Editing a nanobody against an HTH merR-type domain-containing protein

The surface covered by this nanobody was a patch of helices and neighbouring loops, where leucine and isoleucine side chains lay among charged ones. It belonged to an HTH merR-type domain-containing protein from unclassified Candidatus Omnitrophota, and the sequence used may be just one domain of that protein. All structures and outcomes here were computed from models of the interface, not measured.

Target sequence: MDDNLVSIEQLAKMLGVSTATINYYTNLGLFKVTDRRGNARLYQKDIAKKLHEQIRQLRKQGYSLRVIQERLDKGYSI

Starting nanobody: QVQLQESGGGLVQAGGSLRLSCAASGTILALNAIGWYRQAPGKQREWVAGISFSDTIKYADFVKGRFTISRDNAKNTVFLQMNSLKPEDTAVYYCNRYSVADRSAREPWGKGTQVTVSS

Predicted complex (target, then binder):
């Protein structure tokens, strides 16, 4: 059941962002590498897609990415 | 509606091991801070271990290195590996979303999974 695992390039295409944006979100701890196959880093697409939409909504409200990450870490639902 | 289901409990001799599982529906566990709690007969429920969104892990002092919490995002599951079990670990174990600041549970409690450690 691996239909939910996607590469960084596939994820970028799905979300309409650059791979640089995916890397940036990964480095901030917002996106997580879920699995690896050989050298390819894989993301769980349903997790990343849901989180991306939540990030977009909070960004519209004026929250920075840093504050969004901190809220998630404190256990708030977003 | 968020529903969390605990499994993996059982009867084990002192010094033995068990692995508990926390599976969820209605939420993605990877987006949440998840904690394990336990309640022995006649005692208040107490926090055992937690894993934050960023995978920061904390344990109650009584764990003393015997338990390990982990997360498998692909399976939407959180685990509690319990080693070197003692009779005083006998309790019903629960998982829940929790507030990292005060370790309070954020959802209704599930049925839990019974862990019984014989001497």
């Amino acid at each position: 059941m691996d239909d939910n695992l996607v590469s960084i390039e596939q994820l970028a295409k799905m979300l309409g962002v650059s791979t640089a944006t995916i890397n940036y979100y990964t480095n901030l701890g917002l996106f997580k590498v879920t699995d690896r196959r050989g050298n390819a880093r894989l993301y769980q697409k349903d997790i990343a897609k849901k989180l991306h939409e939540q990030i977009r909504q909070l960004r519209k409200q004026g929250y920075s990415l840093r504050v969004i990450q901190e809220r998630l870490d404190k256990g708030y639902s977003i | 509606q968020v529903q969390l289901q605990e499994s993996g409990g059982g009867l084990v001799q002192a010094g033995g091991s068990l692995r508990l599982s926390c599976a969820a529906s209605g939420t993605i566990l990877a987006l949440n801070a998840i904690g394990w709690y336990r309640q022995a007969p006649g005692k208040q429920r107490e926090w055992v271990a937690g894993i934050s969104f960023s995978d920061t892990i904390k344990y109650a002092d009584f764990v003393k290195g015997r338990f390990t919490i982990s997360r498998d995002n692909a399976k939407n599951t959180v685990f509690l590996q319990m080693n070197s079990l003692k009779p005083e670990d006998t309790a019903v174990y629960y998982c829940n979303r929790y507030s990292v600041a005060d370790r309070s549970a954020r959802e209704p409690w599930g049925k839990g999974t019974q862990v019984t450690v014989s001497s």

Residues are numbered sequentially along each chain, not by an antibody scheme. In the starting model, binder I28, A30 and L31 of CDR1 lay against target I47, K50 and L51. CDR2 spanned target K32 and D73, while CDR3 met the stretch from target K74 to S77. Each trial edited the running best, initially this design, and was compared with it.

Trial 1, S54A in CDR2, was predicted to destabilize the complex greatly. The serine had hydrogen-bonded to target D73 through both its backbone and its side chain. The alanine variant had no reliable pose, so its contacts were unknown, but removing only a hydroxyl suggested that this group helped anchor the loop.

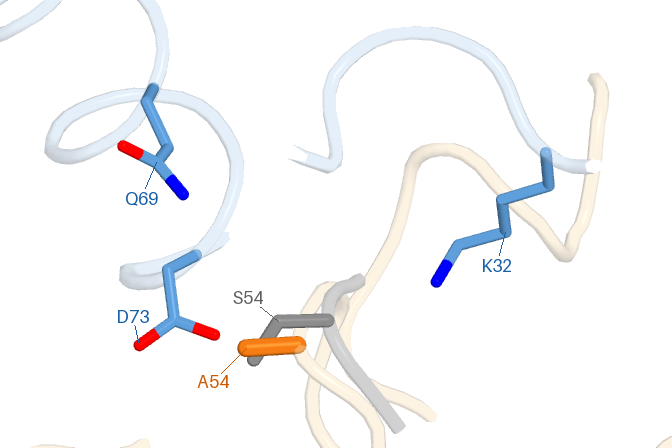
S54A, with the old side chain in gray, the new one in orange and target K32, Q69 and D73 in blue. Each close-up shows one of several predicted models, with close polar atoms joined by dashes; only those that persist from model to model count as bonds in the text.

In trial 2, N32K+Y98R brought a large predicted destabilization. Binder N32 in CDR1 had no consistent target contact, and Y98 in CDR3 only grazed target K74 and G75. The variant could not be placed with confidence. Added positive charge may have suited this lysine-bearing surface poorly, but the two edits could not be judged separately.

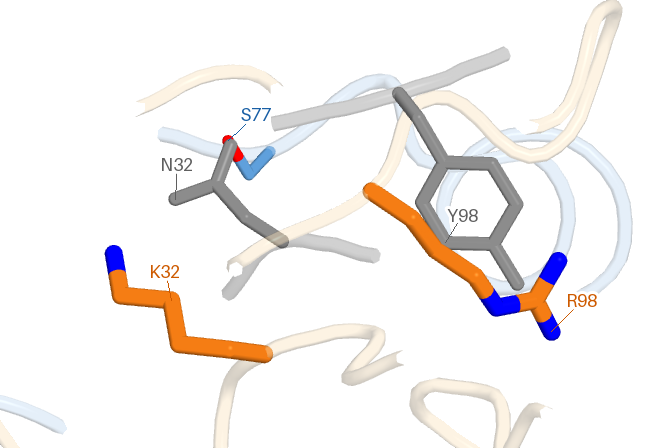
N32K+Y98R, shown with target S77.

Trial 3 made I28L in CDR1, which was predicted to stabilize the complex. Leucine packed against target I47 and K50, just as isoleucine had, so the contacts did not explain the gain. Moving the branch point away from the backbone may have let the side chain settle more comfortably. This design became the running best.

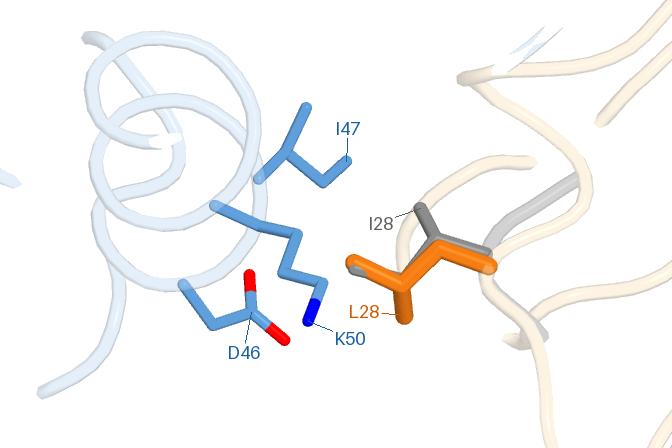
I28L, shown with target D46, I47 and K50.

With S54E in trial 4, the complex was predicted to be far less stable. The serine that bonded to target D73 gave way to a longer, negatively charged side chain, and no dependable pose emerged. Repulsion from the aspartate plausibly added to the cost of losing the hydroxyl.

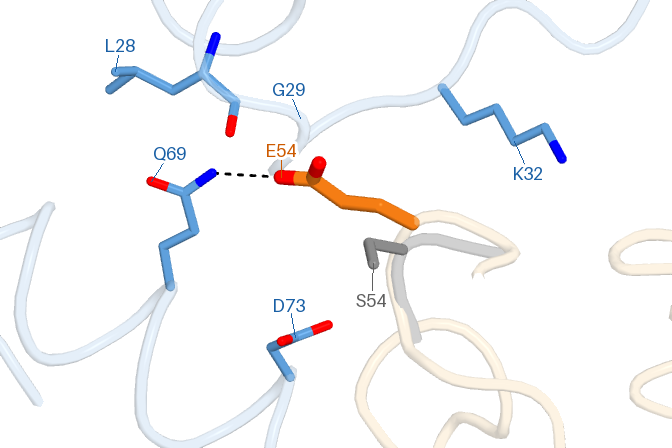
S54E, shown with target residues including K32, Q69 and D73.

T56R, the CDR2 edit of trial 5, left predicted stability about the same. The threonine had made no lasting contact, whereas arginine formed a salt bridge with target D73. An exposed charge pair can cost as much in lost hydration and flexibility as it returns, which may have happened here. The edit was not kept.

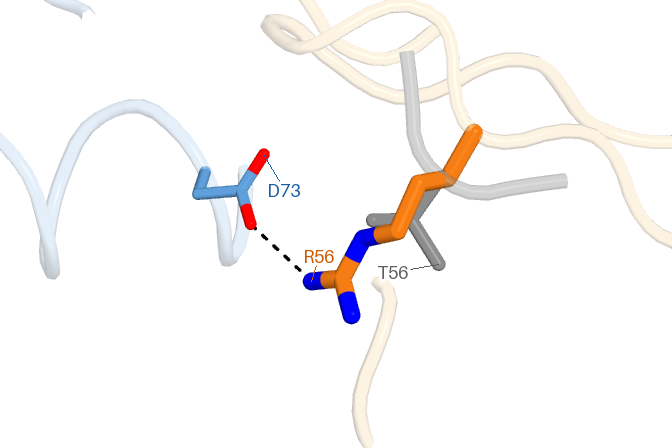
T56R, shown with target D73.

Trial 6 tested F53I in CDR2, and the prediction was a sharply destabilized complex. The phenylalanine had packed against target L30, L51 and L72, with its backbone hydrogen-bonded to target K32. Isoleucine gave no trustworthy pose. Although hydrophobic, it is shorter and branched, and probably could not fill the space among those leucines as the ring did.

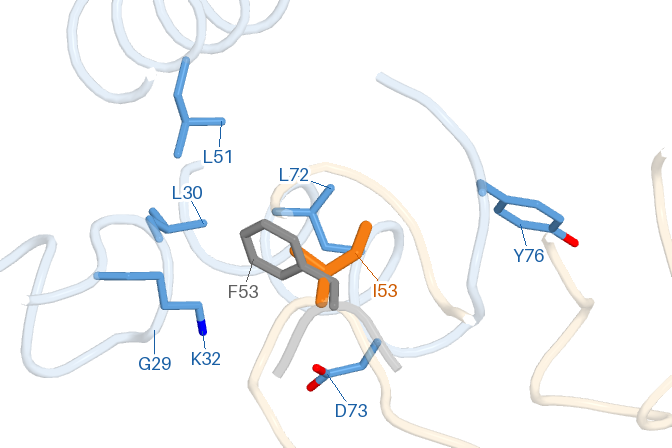
F53I, shown with target residues including L30, K32, L51 and L72.

F53Y, in trial 7, was also predicted to destabilize the complex severely. Tyrosine retained the ring but added a hydroxyl to a side chain that had sat among target leucines. A polar tip may have been hard to accommodate there, though the pose was too uncertain to show it. The running best still carried I28L alone.

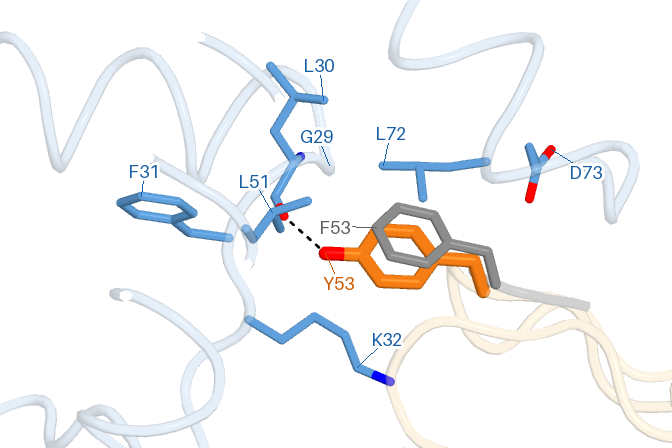
F53Y, shown with target residues including L30, L51, L72 and D73.

Trial 8 combined N32H+S99L and was predicted to stabilize the complex greatly. Binder position 32 had no steady target contact as either asparagine or histidine. In CDR3, S99 had merely brushed target K74, while the new leucine packed against target G75 and Y76. The hydrogen bond to the target G75 backbone also passed from binder R106 to R97. The added nonpolar packing was a plausible source of the gain, but neither edit was tried alone. Both entered the running best.

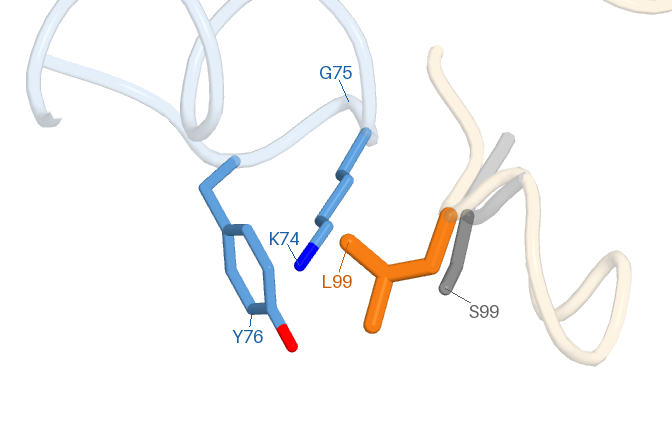
S99L, shown with target K74, G75 and Y76.

For S52N+S54K in trial 9, the models predicted a large loss of stability. Binder S52 had only lightly touched target D73 in the running best, and asparagine hydrogen-bonded to that residue's backbone. The lysine packed against D73 and formed a salt bridge with it, but the hydrogen bonds of S54 were gone. The new polar contacts apparently did not replace what serine had supplied, though either edit could have contributed to the loss.

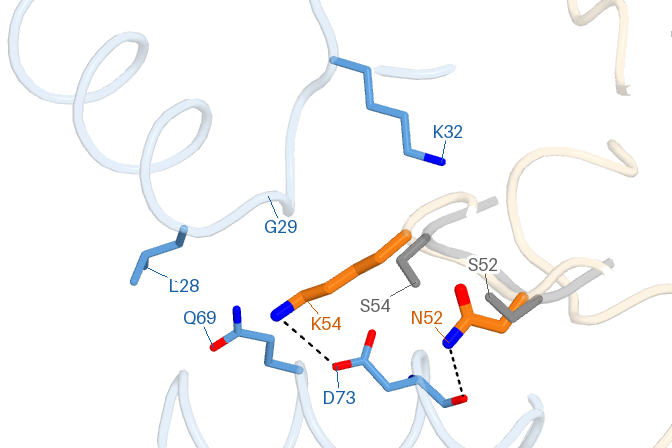
S52N+S54K, shown with target residues including K32, Q69 and D73.

Trial 10 applied F53Y to the updated running best and was predicted to destabilize the complex, less drastically than before. This time there was a pose to read. Tyrosine kept the leucine packing and the backbone bond to target K32, packed against that lysine too, and hydrogen-bonded to the backbone of target L30. However, binder D55 lost its salt bridge with target K32. Making room for the hydroxyl may have disturbed the neighbouring charge pair.

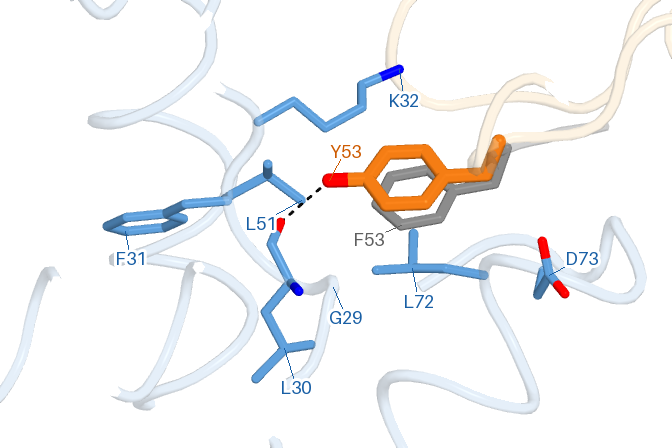
F53Y, shown with target residues including G29, L30, K32 and L51.

A large predicted destabilization followed Y98D in trial 11. The tyrosine had made only glancing contact with target K74 and G75, and the aspartate variant had no confident placement, so contacts offered little explanation. Since the earlier variant with arginine here had also lost its pose, the ring may have supported the shape of CDR3.

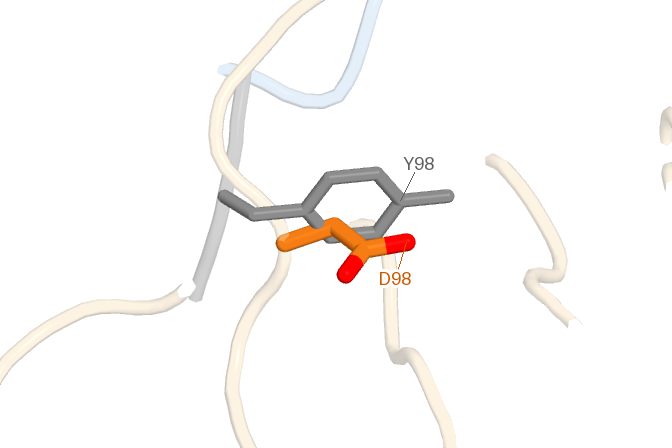
Y98D, with no target residue near enough to be drawn.

Trial 12 made S54K by itself, which was predicted to destabilize the complex heavily. Lysine lay against target Q69 and D73 without the serine's hydrogen bonds, and framework residue N73 of the binder lost its backbone bond to target Q44. Small, acidic and basic replacements had now all fared badly, suggesting that this position needed a short hydrogen-bond donor next to the aspartate.

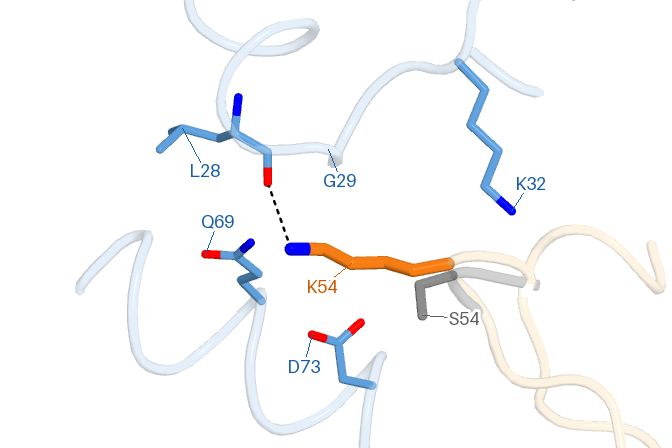
S54K, shown with target residues including K32, Q69 and D73.

In trial 13, A30G in CDR1 was predicted to stabilize the complex. Alanine had packed against target I47, whereas glycine scarcely reached target I47 and K32. Around it, binder L28 gained packing on target D46, and binder L31 on target K50. In the framework, binder A74 gained a backbone hydrogen bond to target N4, while binder N73 lost its bond to target Q44. Removing the methyl group may have let the loop settle more closely onto the helix. The edit joined the running best.

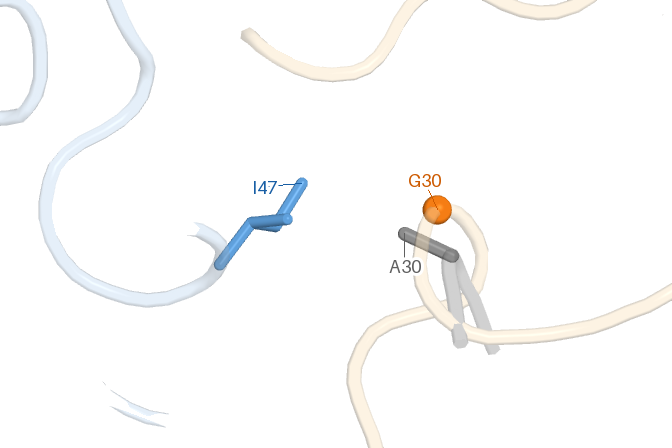
A30G, shown with target I47.

G30L+V100T, in trial 14, made the predicted complex much less stable. The new leucine packed against target I47 and L51, and binder R97 gained a hydrogen bond to target S77. Yet binder L28 lost its packing on target D46, binder L31 on target K50, and binder F53 on target L51. In CDR3, threonine kept the valine's packing and backbone-to-backbone bond with target K74. The pattern suggested that bulk at binder position 30 displaced its neighbours, although a cost from V100T could not be excluded.

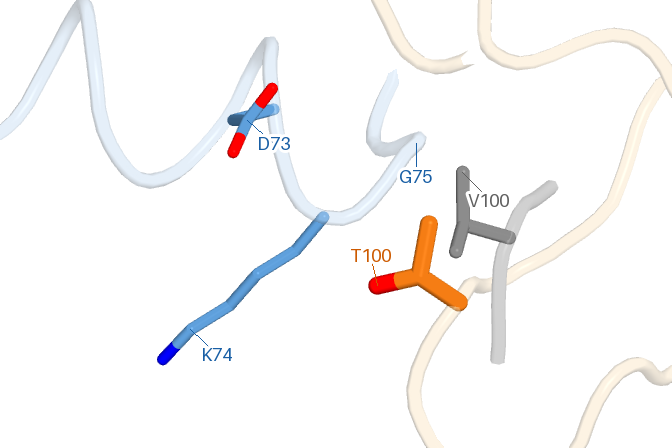
V100T, shown with target D73, K74 and G75.

Trial 15 introduced I57T in CDR2, with essentially no change in predicted stability. Neither side chain held a steady contact with the target. Binder R97 gained a hydrogen bond to target S77 without evident benefit, and the edit was not carried forward.

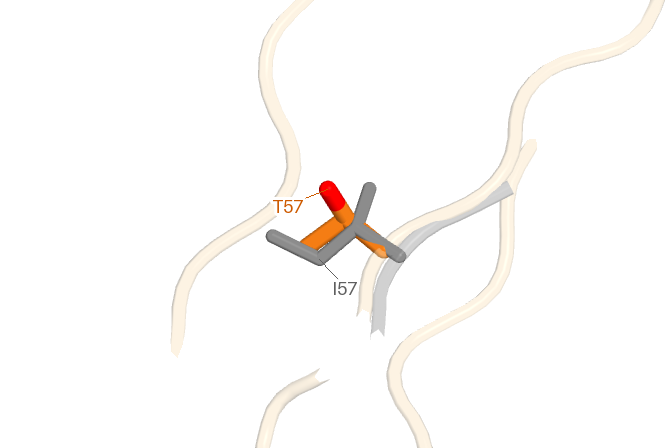
I57T, with no target residue close enough to appear.

Trial 16 paired L28I+D55V and was predicted to destabilize the complex substantially. Isoleucine packed against target D46 and I47 as leucine had. In CDR2, valine barely reached target K32, ending the salt bridge that D55 had made. Binder A74 lost its backbone bond to target N4, and binder R71 no longer lay near the like charge of target K32. The missing salt bridge was a likely cost, but leucine had earlier outperformed isoleucine at binder position 28, so both edits may have mattered.

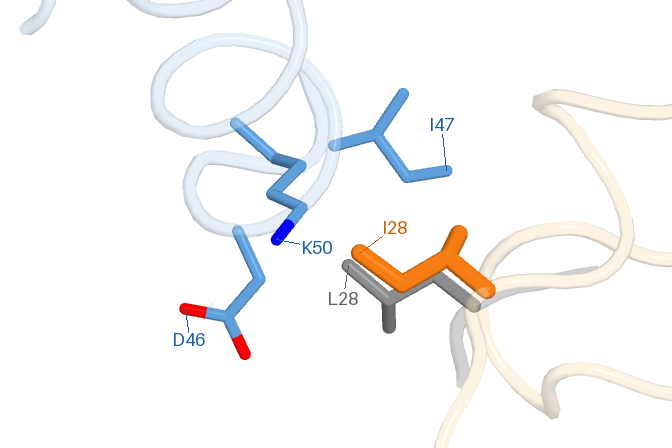
L28I, shown with target D46, I47 and K50.

The best design overall came from trial 13 and carried I28L+A30G+N32H+S99L. It was predicted to form a far more stable complex than the starting nanobody, with a confidently modelled interface.

Final nanobody: QVQLQESGGGLVQAGGSLRLSCAASGTLLGLHAIGWYRQAPGKQREWVAGISFSDTIKYADFVKGRFTISRDNAKNTVFLQMNSLKPEDTAVYYCNRYLVADRSAREPWGKGTQVTVSS

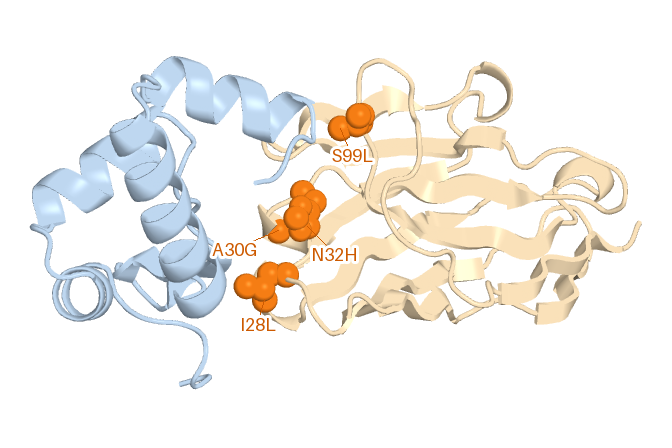
The whole final complex, with the target in pale blue, the binder in pale orange and the side chains that differ from the start as orange spheres.

Against this target, the predictions favored a conserved CDR2 core: phenylalanine at binder position 53 among target L30, L51 and L72, and serine at 54 bonded to target D73. They were also consistent with keeping binder S52 beside that aspartate and D55 opposite target K32, though neither was edited alone. In CDR1 they favored leucine at 28 against target D46 and I47, and glycine at 30, with binder L31 resting on target I47, K50 and L51. In CDR3 they favored keeping Y98 and placing leucine at 99 against target G75 and Y76, the latter tested only alongside N32H, while binder V100 held target K74.

The predictions argued against replacing binder F53 or S54, putting a charge at 98 and, less certainly, adding bulk at 30. The edits at 56 and 57 made little difference. New salt bridges to target D73 brought no predicted gain, and the edits that were kept mainly adjusted the fit on either side of an unchanged CDR2.